Q: The target is a polymerase beta nucleotidyltransferase domain-containing protein from Paenibacillus.

Target sequence: MNGLTPEEKTHIVRYLVRHFRAYSIILFGSAAQASLRQDSNVDIAYLTDSSPAPEIHTSVKKELEQLLCREVALVNFAQAAPFYKTQIVSGGKLLYDQRPLDRQYILKKALKDYVLQAQG

Starting minibinder: MSKKEKKEKEALSVQILRIGLQYLGINPDDEDINEESEEFKEAMKDNSKKDLKLGLRVLKVLKRYRKGDKKAIKEMEKLAKEVIEMLENN

Computed backbone of the complex, before any changes:
Amino acid sequence: MNGLTPEEKTHIVRYLVRHFRAYSIILFGSAAQASLRQDSNVDIAYLTDSSPAPEIHTSVKKELEQLLCREVALVNFAQAAPFYKTQIVSGGKLLYDQRPLDRQYILKKALKDYVLQAQG
Amino acid sequence: MSKKEKKEKEALSVQILRIGLQYLGINPDDEDINEESEEFKEAMKDNSKKDLKLGLRVLKVLKRYRKGDKKAIKEMEKLAKEVIEMLENN
Repeated sequence: MNGLTPEEKTHIVRYLVRHFRAYSIILFGSAAQASLRQDSNVDIAYLTDSSPAPEIHTSVKKELEQLLCREVALVNFAQAAPFYKTQIVSGGKLLYDQRPLDRQYILKKALKDYVLQAQG
Repeated sequence: MSKKEKKEKEALSVQILRIGLQYLGINPDDEDINEESEEFKEAMKDNSKKDLKLGLRVLKVLKRYRKGDKKAIKEMEKLAKEVIEMLENN
């Protein structure tokens, strides 16, 4: 299997919406490129207005790892460094998007922050 | 411009173009999207027609680039500037 199944994607969305109130979810890395190998991580970024406790973040990560039978890199997008945000967006695939305007604002801000950092 | 600098500019242009498409809600790897696609119609709810037409031009150039058309590189650099302008104007 080089990519996630529709059922796996549905479970990811349900978990992240339920536990993080995620309004957008981006797959990145191997899963976004349908190039998963048996030992590949699944890389998932979520956008939220909430402030999930670290314990909840860890618990959801572990539940997803059990569901997917893989290690999961689970990223709160707002907390990622500017360069990492641009890698997630440019290499990612939008899995879920309930609030397009809020997503658009955050993506625009991520590019602006990245450009300012590159200028130094 | 050195070969390294040219490759970095090329890579940056690709990155900007892909970010622009993600901003518009368009999958950068979808080679079949057009104005009649459900993805495009959904994106019209949140984007101007002008910006979405820019998105279609970006998709076309990225498709040429992935197929190895080196002439696409200068077009990508021009379109990257247009994407930046789109983001600044929204």

All structures and outcomes here are computed predictions, with no experimental measurement behind them.

Round 1 mutates the binder from I to A at position 19 and D to E at position 29. I19 rests against target T86, V89, S90 and L111, while D29 grazes target Q33. Is the pair likely to harm binding?

A: No, it is predicted to be neutral, so the start remains the baseline. A19 only brushes target V89 and L111, and E29 stays peripheral. Binder R18 loses target S90, while binder Q22 gains a hydrogen bond to the target's I88 backbone, which may compensate.

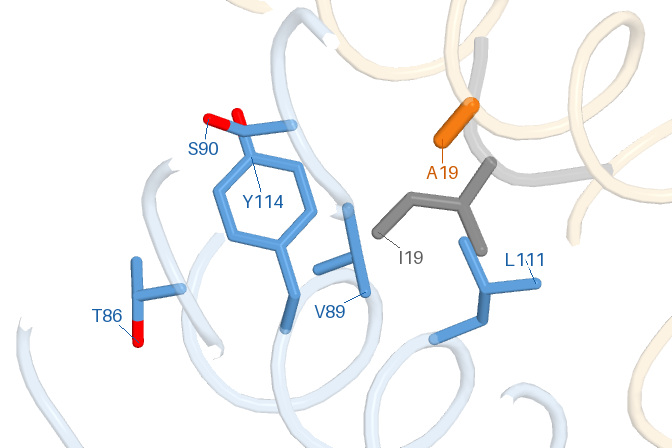
I to A at position 19, with the old side chain gray, the new one orange, and target T86, V89, S90, L111 and Y114 blue. These views use one predicted model apiece and draw its polar contacts as dashes; the discussion ignores those that don't recur across predictions.

Q: Would you expect I to S at position 19, replacing that same isoleucine, to help engage the target?

A: No, predicted engagement seems unaffected, and the baseline stands. S19 keeps only target L111. New contacts, from binder Q15 to target S90 and binder L87 to target K112, may offset the loss.

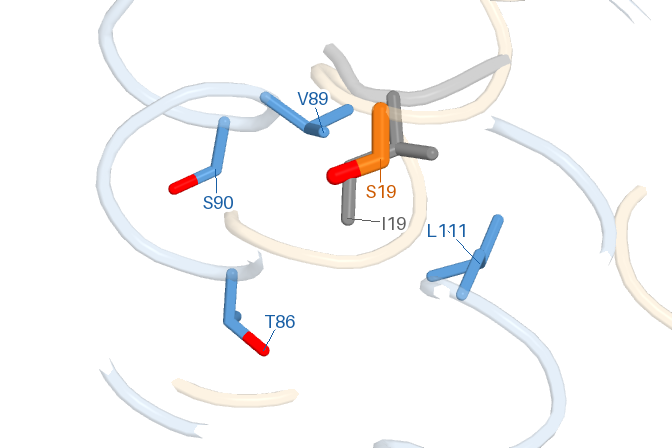
I to S at position 19, beside target T86, V89, S90 and L111.

Q: Binder Y23 lies against target Q104 and K108, and its backbone hydrogen-bonds to R103 and Q104. Does Y to S at position 23 leave binding intact?

A: No, it severely impairs predicted binding. The binder cannot be placed reliably, perhaps because serine cannot replace the ring's broad surface.

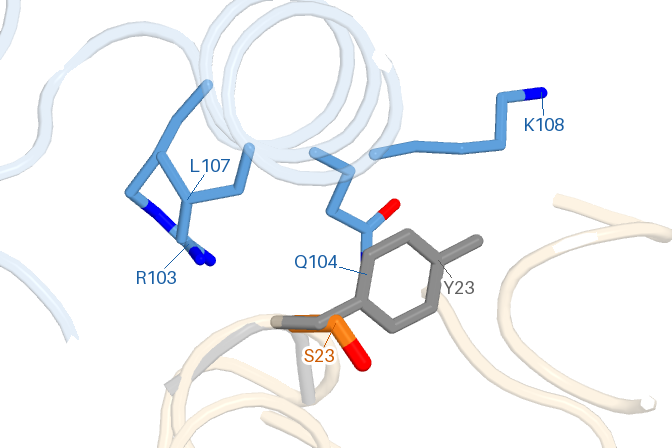
Y to S at position 23, overlaid on the earlier pose, with target R103, Q104, L107 and K108.

Q: Binder N47 hydrogen-bonds to target Q104. Does N to Q at position 47 improve binding, or is it a liability?

A: Neither; it is modelled as neutral and is not kept. The bond disappears and the binder shifts, its I19 trading target V89 for Y114 and V115, possibly an even exchange.

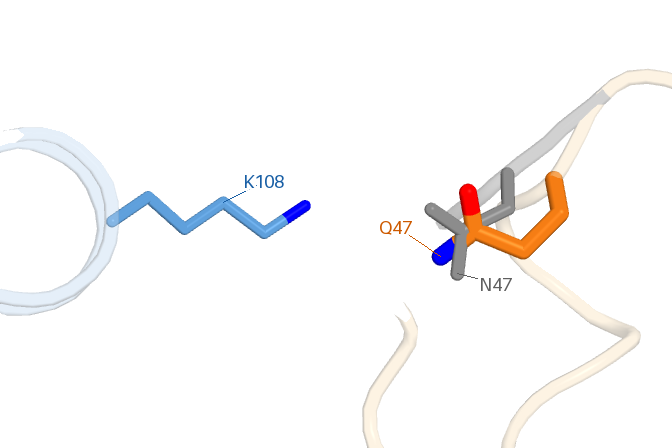
N to Q at position 47, with the old binder overlaid on the new pose, near target K108.

Q: Binder L24 only skims target Q104. Imagine the baseline with just L to E at position 24. How would its affinity compare?

A: Predicted affinity is lower, with no dependable placement. Since leucine contributes so little contact, the added charge may instead disturb the binder's own packing.

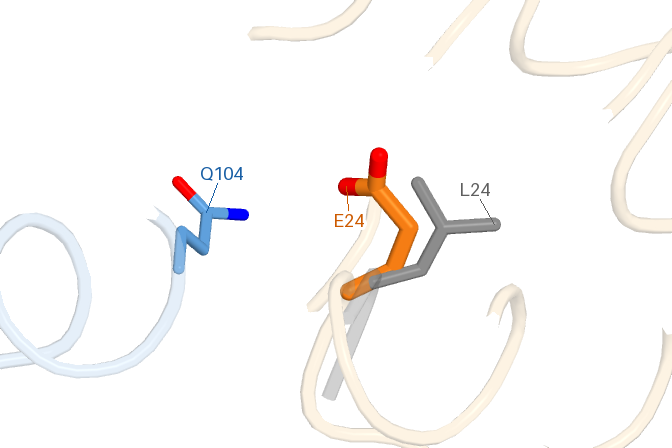
L to E at position 24, overlaid on the earlier pose, near target Q104.

Q: Is the binder improved by I to N at position 19, where isoleucine meets target T86, V89, S90 and L111?

A: It appears not; predicted binding worsens, and the pose becomes uncertain. Alanine and serine are tolerated, so lost bulk alone is an unlikely cause. Asparagine's amide may lack hydrogen-bond partners on this partly nonpolar patch.

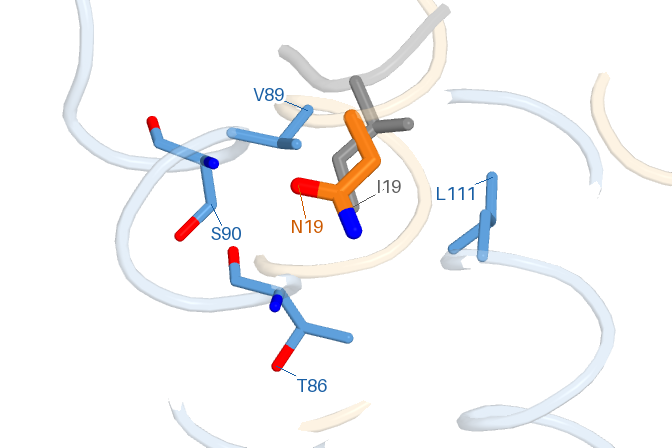
I to N at position 19, beside target T86, V89, S90 and L111.

Q: Is Y to Q at position 23, replacing the ring against target Q104 and K108, likely to be harmful?

A: Yes, it is predicted to be very harmful, and no convincing pose emerges. A longer polar side chain seems no better a substitute than serine.

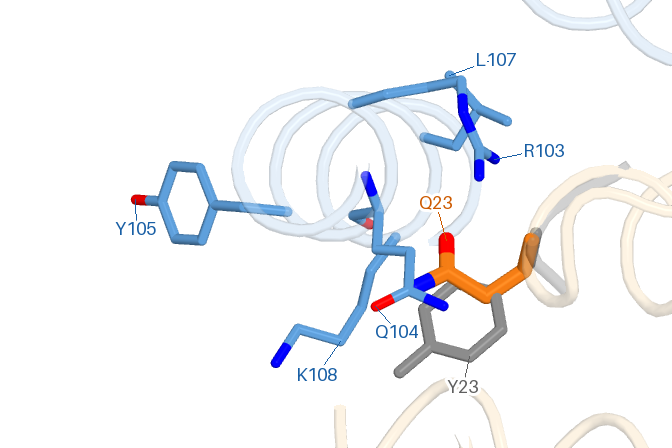
Y to Q at position 23, overlaid on the earlier pose, with target R103, Q104, Y105, L107 and K108.

Q: D46, on the binder's second helix, touches target P100. Would you expect D to H at position 46 to help engagement?

A: Yes, it is expected to help, and this becomes the baseline. H46 still touches target P100, so the contacts do not explain the gain. A largely neutral ring may suit proline better than a carboxylate does.

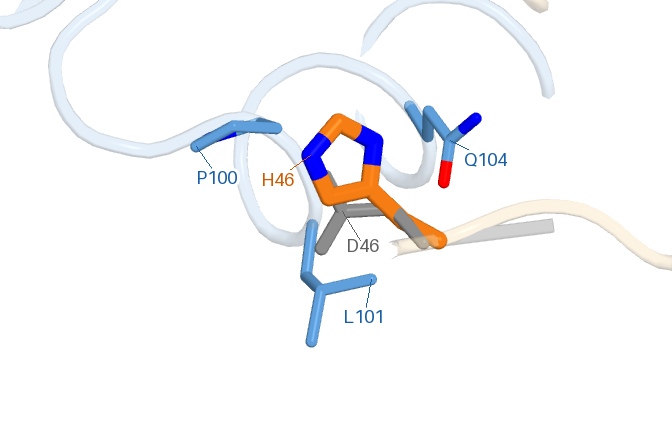
D to H at position 46, beside target P100, L101 and Q104.

Q: Binder R18 contacts target S90 and hydrogen-bonds to its backbone, while binder N47 bonds to target Q104. Do R to K at position 18 and N to A at position 47 leave binding intact?

A: No, together they impair predicted binding. Neither new residue holds a steady contact, and binder Y23 and N90 each lose a backbone hydrogen bond. The lost bonds probably matter, but neither mutation can be blamed alone.

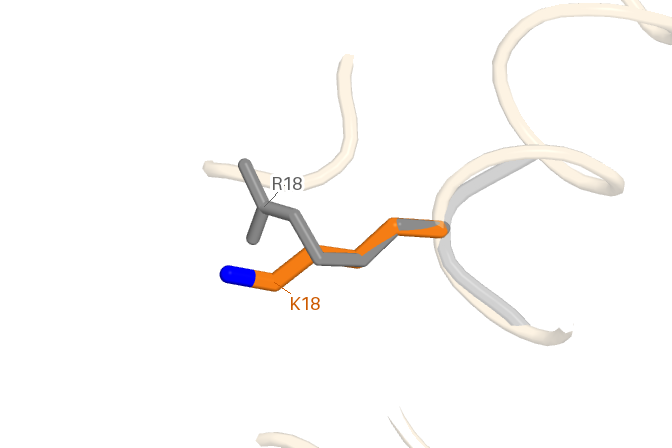
R to K at position 18, with the old binder overlaid on the new pose and no target residue near enough to draw.

Q: Round 10 pairs N to S at position 34, in a loop, with I to V at position 84, on the fourth helix. Neither old residue steadily contacts the target. Is this an improvement or a liability?

A: It improves predicted binding, and both mutations join the baseline. S34 makes no steady contact, but V84 meets target V115 and Q119. Binder Q15, I16 and I19 gain target Y114, Q119 and V115, respectively. The smaller valine may let the helices settle closer, though its effect is not isolated.

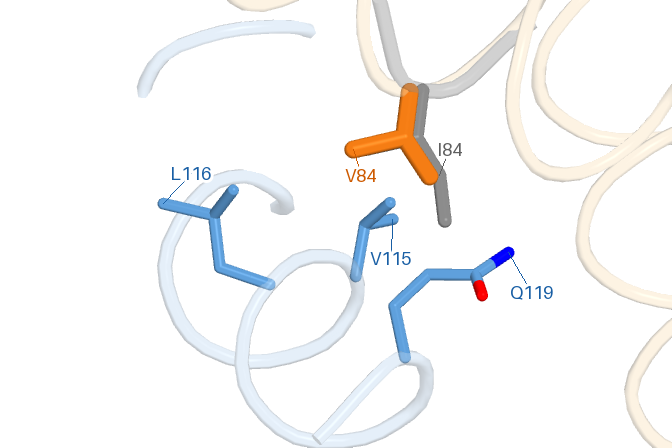
I to V at position 84, beside target V115, L116 and Q119.

Q: Binder Y23 still lies against target Q104 and K108. Imagine this baseline with only Y to Q at position 23. How would affinity compare?

A: Computed affinity is much lower, again without a reliable pose. The gains elsewhere apparently cannot replace the tyrosine.

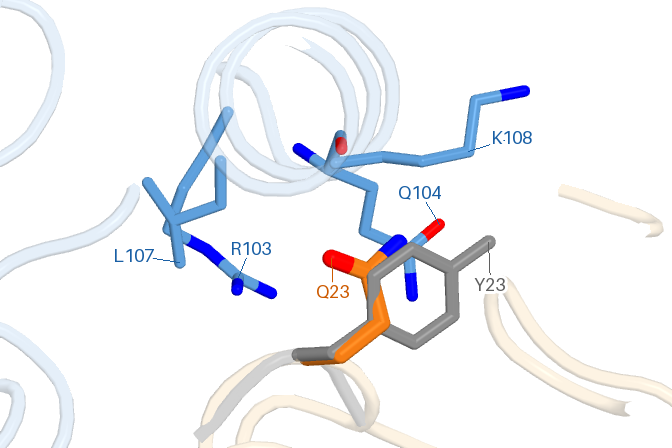
Y to Q at position 23, overlaid on the earlier pose, with target R103, Q104, L107 and K108.

Q: Binder L12 sits against target A118. Is the binder improved by L to Y at position 12?

A: It appears not; modelled binding worsens sharply. Y12 merely grazes target Y114 and V115. Binder I16 loses target Q119, and binder I19 and V84 lose target V115, suggesting that the bulky ring props the surfaces apart.

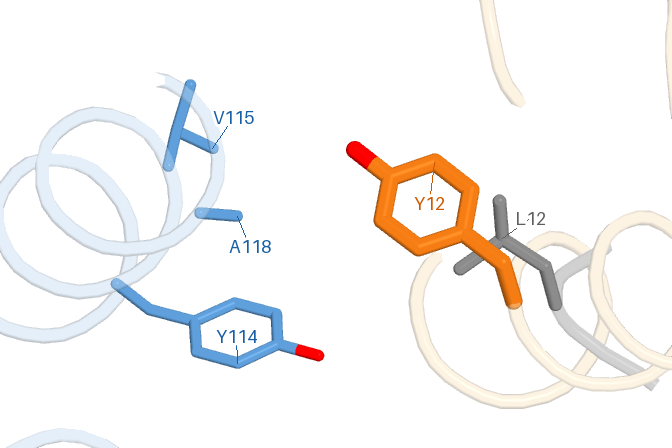
L to Y at position 12, beside target Y114, V115 and A118.

Q: Binder Q15 contacts target S90 and Y114, hydrogen-bonding to the latter. Is Q to F at position 15 likely to be harmful?

A: Yes, the predicted harm is large. F15 touches both residues but cannot make the hydrogen bond, and binder L12, I16 and R18 lose contacts. Both the missing amide and the extra bulk may contribute.

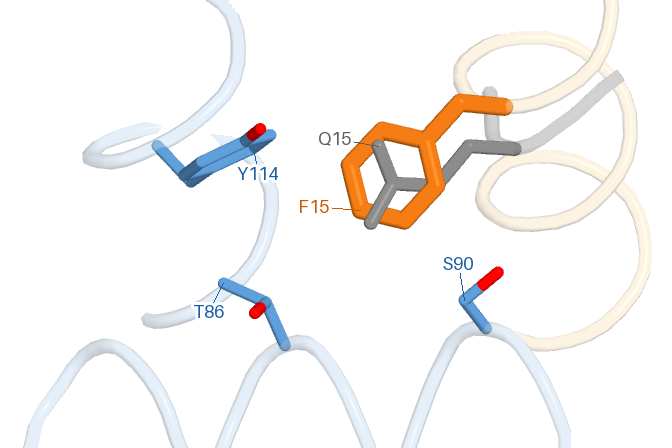
Q to F at position 15, beside target T86, S90 and Y114.

Q: Binder Q22 touches target V89 and hydrogen-bonds to the G92 backbone, while its own backbone bonds to target R103. Would you expect Q to I at position 22 to help?

A: Yes, it should help, according to the predictions, and it enters the baseline. I22 gives up the target G92 bond, keeps V89 and R103, and adds K93. Binder N27 gains a hydrogen bond to the target's L94 backbone. Isoleucine plausibly suits valine and the hydrocarbon stem of lysine.

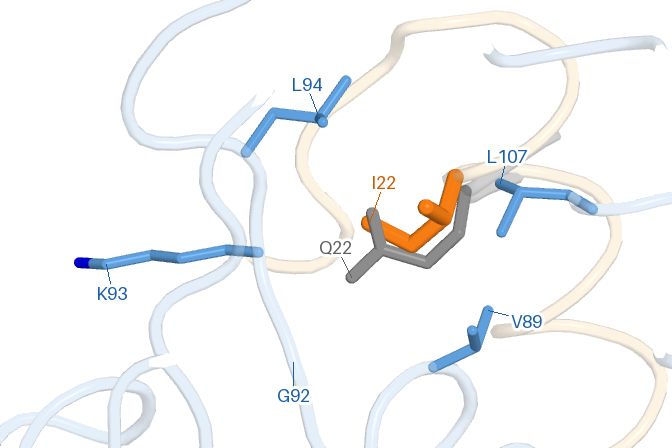
Q to I at position 22, beside target V89, G92, K93, L94 and L107.

Q: Binder H46 now rests on target P100 and L101. Does reverting H to D at position 46 leave binding intact?

A: No, it greatly impairs predicted binding. The binder shifts, D46 only brushes target Q104 and K108, and binder L12 loses target Y114 and A118. This supports the idea that the nonpolar patch prefers a ring to a negative charge.

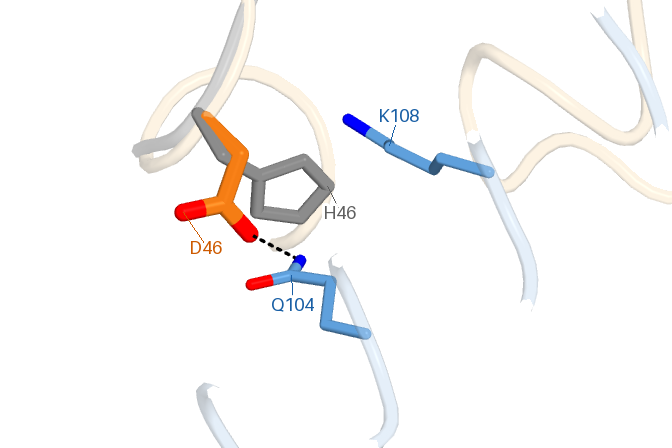
H to D at position 46, with the old binder overlaid on the new pose, near target Q104 and K108.

Q: Binder I19 now contacts target V89, S90, L111 and Y114. Does I to V at position 19 improve binding, or is it a liability?

A: It is a predicted liability. V19 no longer reaches target Y114 but keeps the rest. Alanine and serine are tolerated in the starting design, which lacks that contact, so length may matter more in this baseline.

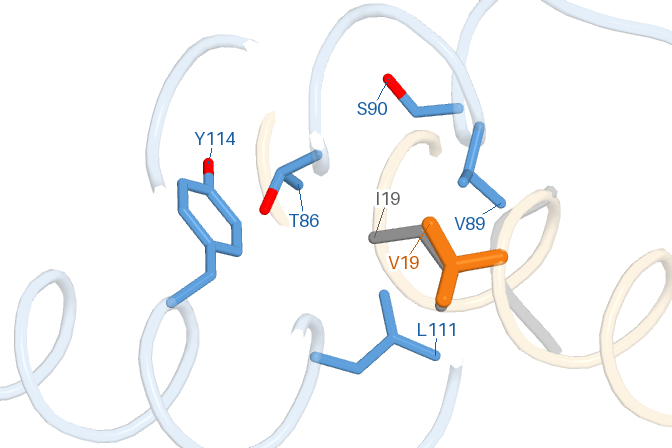
I to V at position 19, beside target T86, V89, S90, L111 and Y114.

Q: Binder Y23 now leans on target Q104, with backbone bonds to R103 and Q104. Imagine only Y to N at position 23. How would affinity compare?

A: Predicted affinity is far lower. N23 keeps both bonds but lies against target K108 instead of Q104, and binder N90 loses its bond to K108. The backbone bonds seem insufficient without the ring.

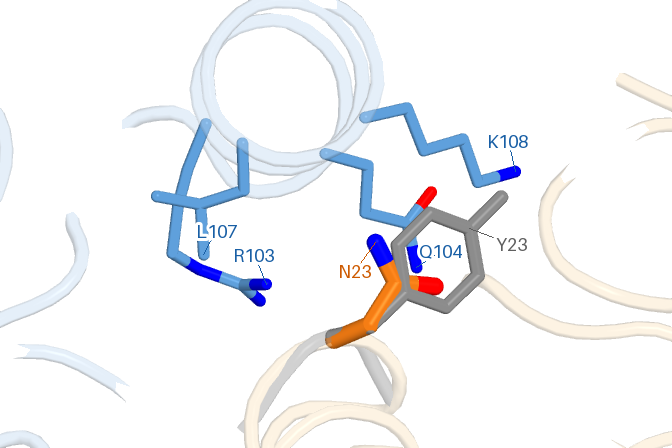
Y to N at position 23, beside target R103, Q104, L107 and K108.

Q: Binder L24 skims target R103 and Q104, and binder V84 meets target V115 and Q119. Is the binder improved by L to V at position 24 with V to E at position 84?

A: It appears not; computed binding is much worse. V24 skims the same residues, but E84 has no steady contact, and binder L87 and E88 lose target V115 and L116, respectively. A charge probably fits this nonpolar surface poorly, though V24 may share the blame.

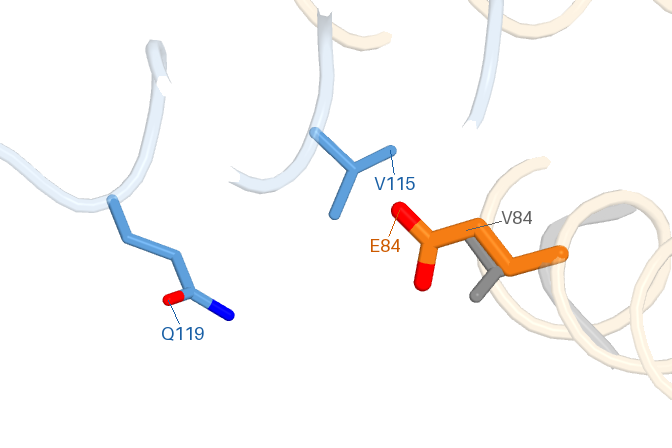
V to E at position 84, beside target V115 and Q119.

Q: Which design is best overall?

A: The round 14 baseline, predicted to bind far better than the start, with a confidently modelled interface. It carries Q to I at position 22, N to S at position 34, D to H at position 46 and I to V at position 84.

Final sequence: MSKKEKKEKEALSVQILRIGLIYLGINPDDEDISEESEEFKEAMKHNSKKDLKLGLRVLKVLKRYRKGDKKAIKEMEKLAKEVVEMLENN

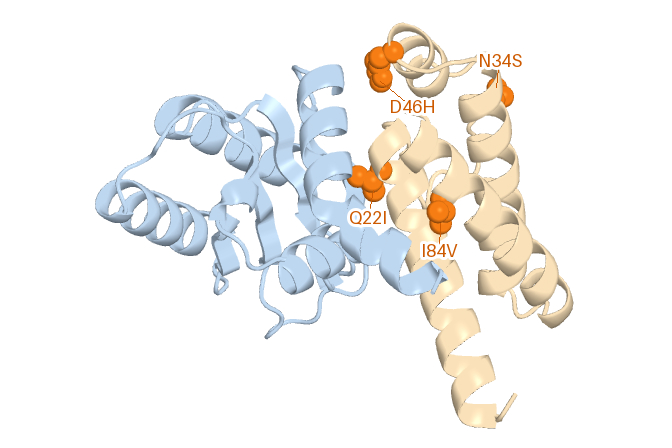
The final complex, with the target pale blue, the binder pale orange and side chains that differ from the start as orange spheres.

Q: What does this target want from a binder?

A: The predictions favor a first helix with tyrosine at position 23 against target Q104, and isoleucines at 19 and 22 around target V89. Leucine at 12 and a hydrogen-bonding glutamine at 15 suit target Y114, while histidine at 46 covers target P100 and L101. Paired mutations more tentatively support valine at 84 against target V115, and arginine at 18 by target S90.

They argue against smaller polar residues at binder position 23, aromatic bulk at 12 or 15, asparagine or valine at 19, and negative charge at 24, 46 and probably 84.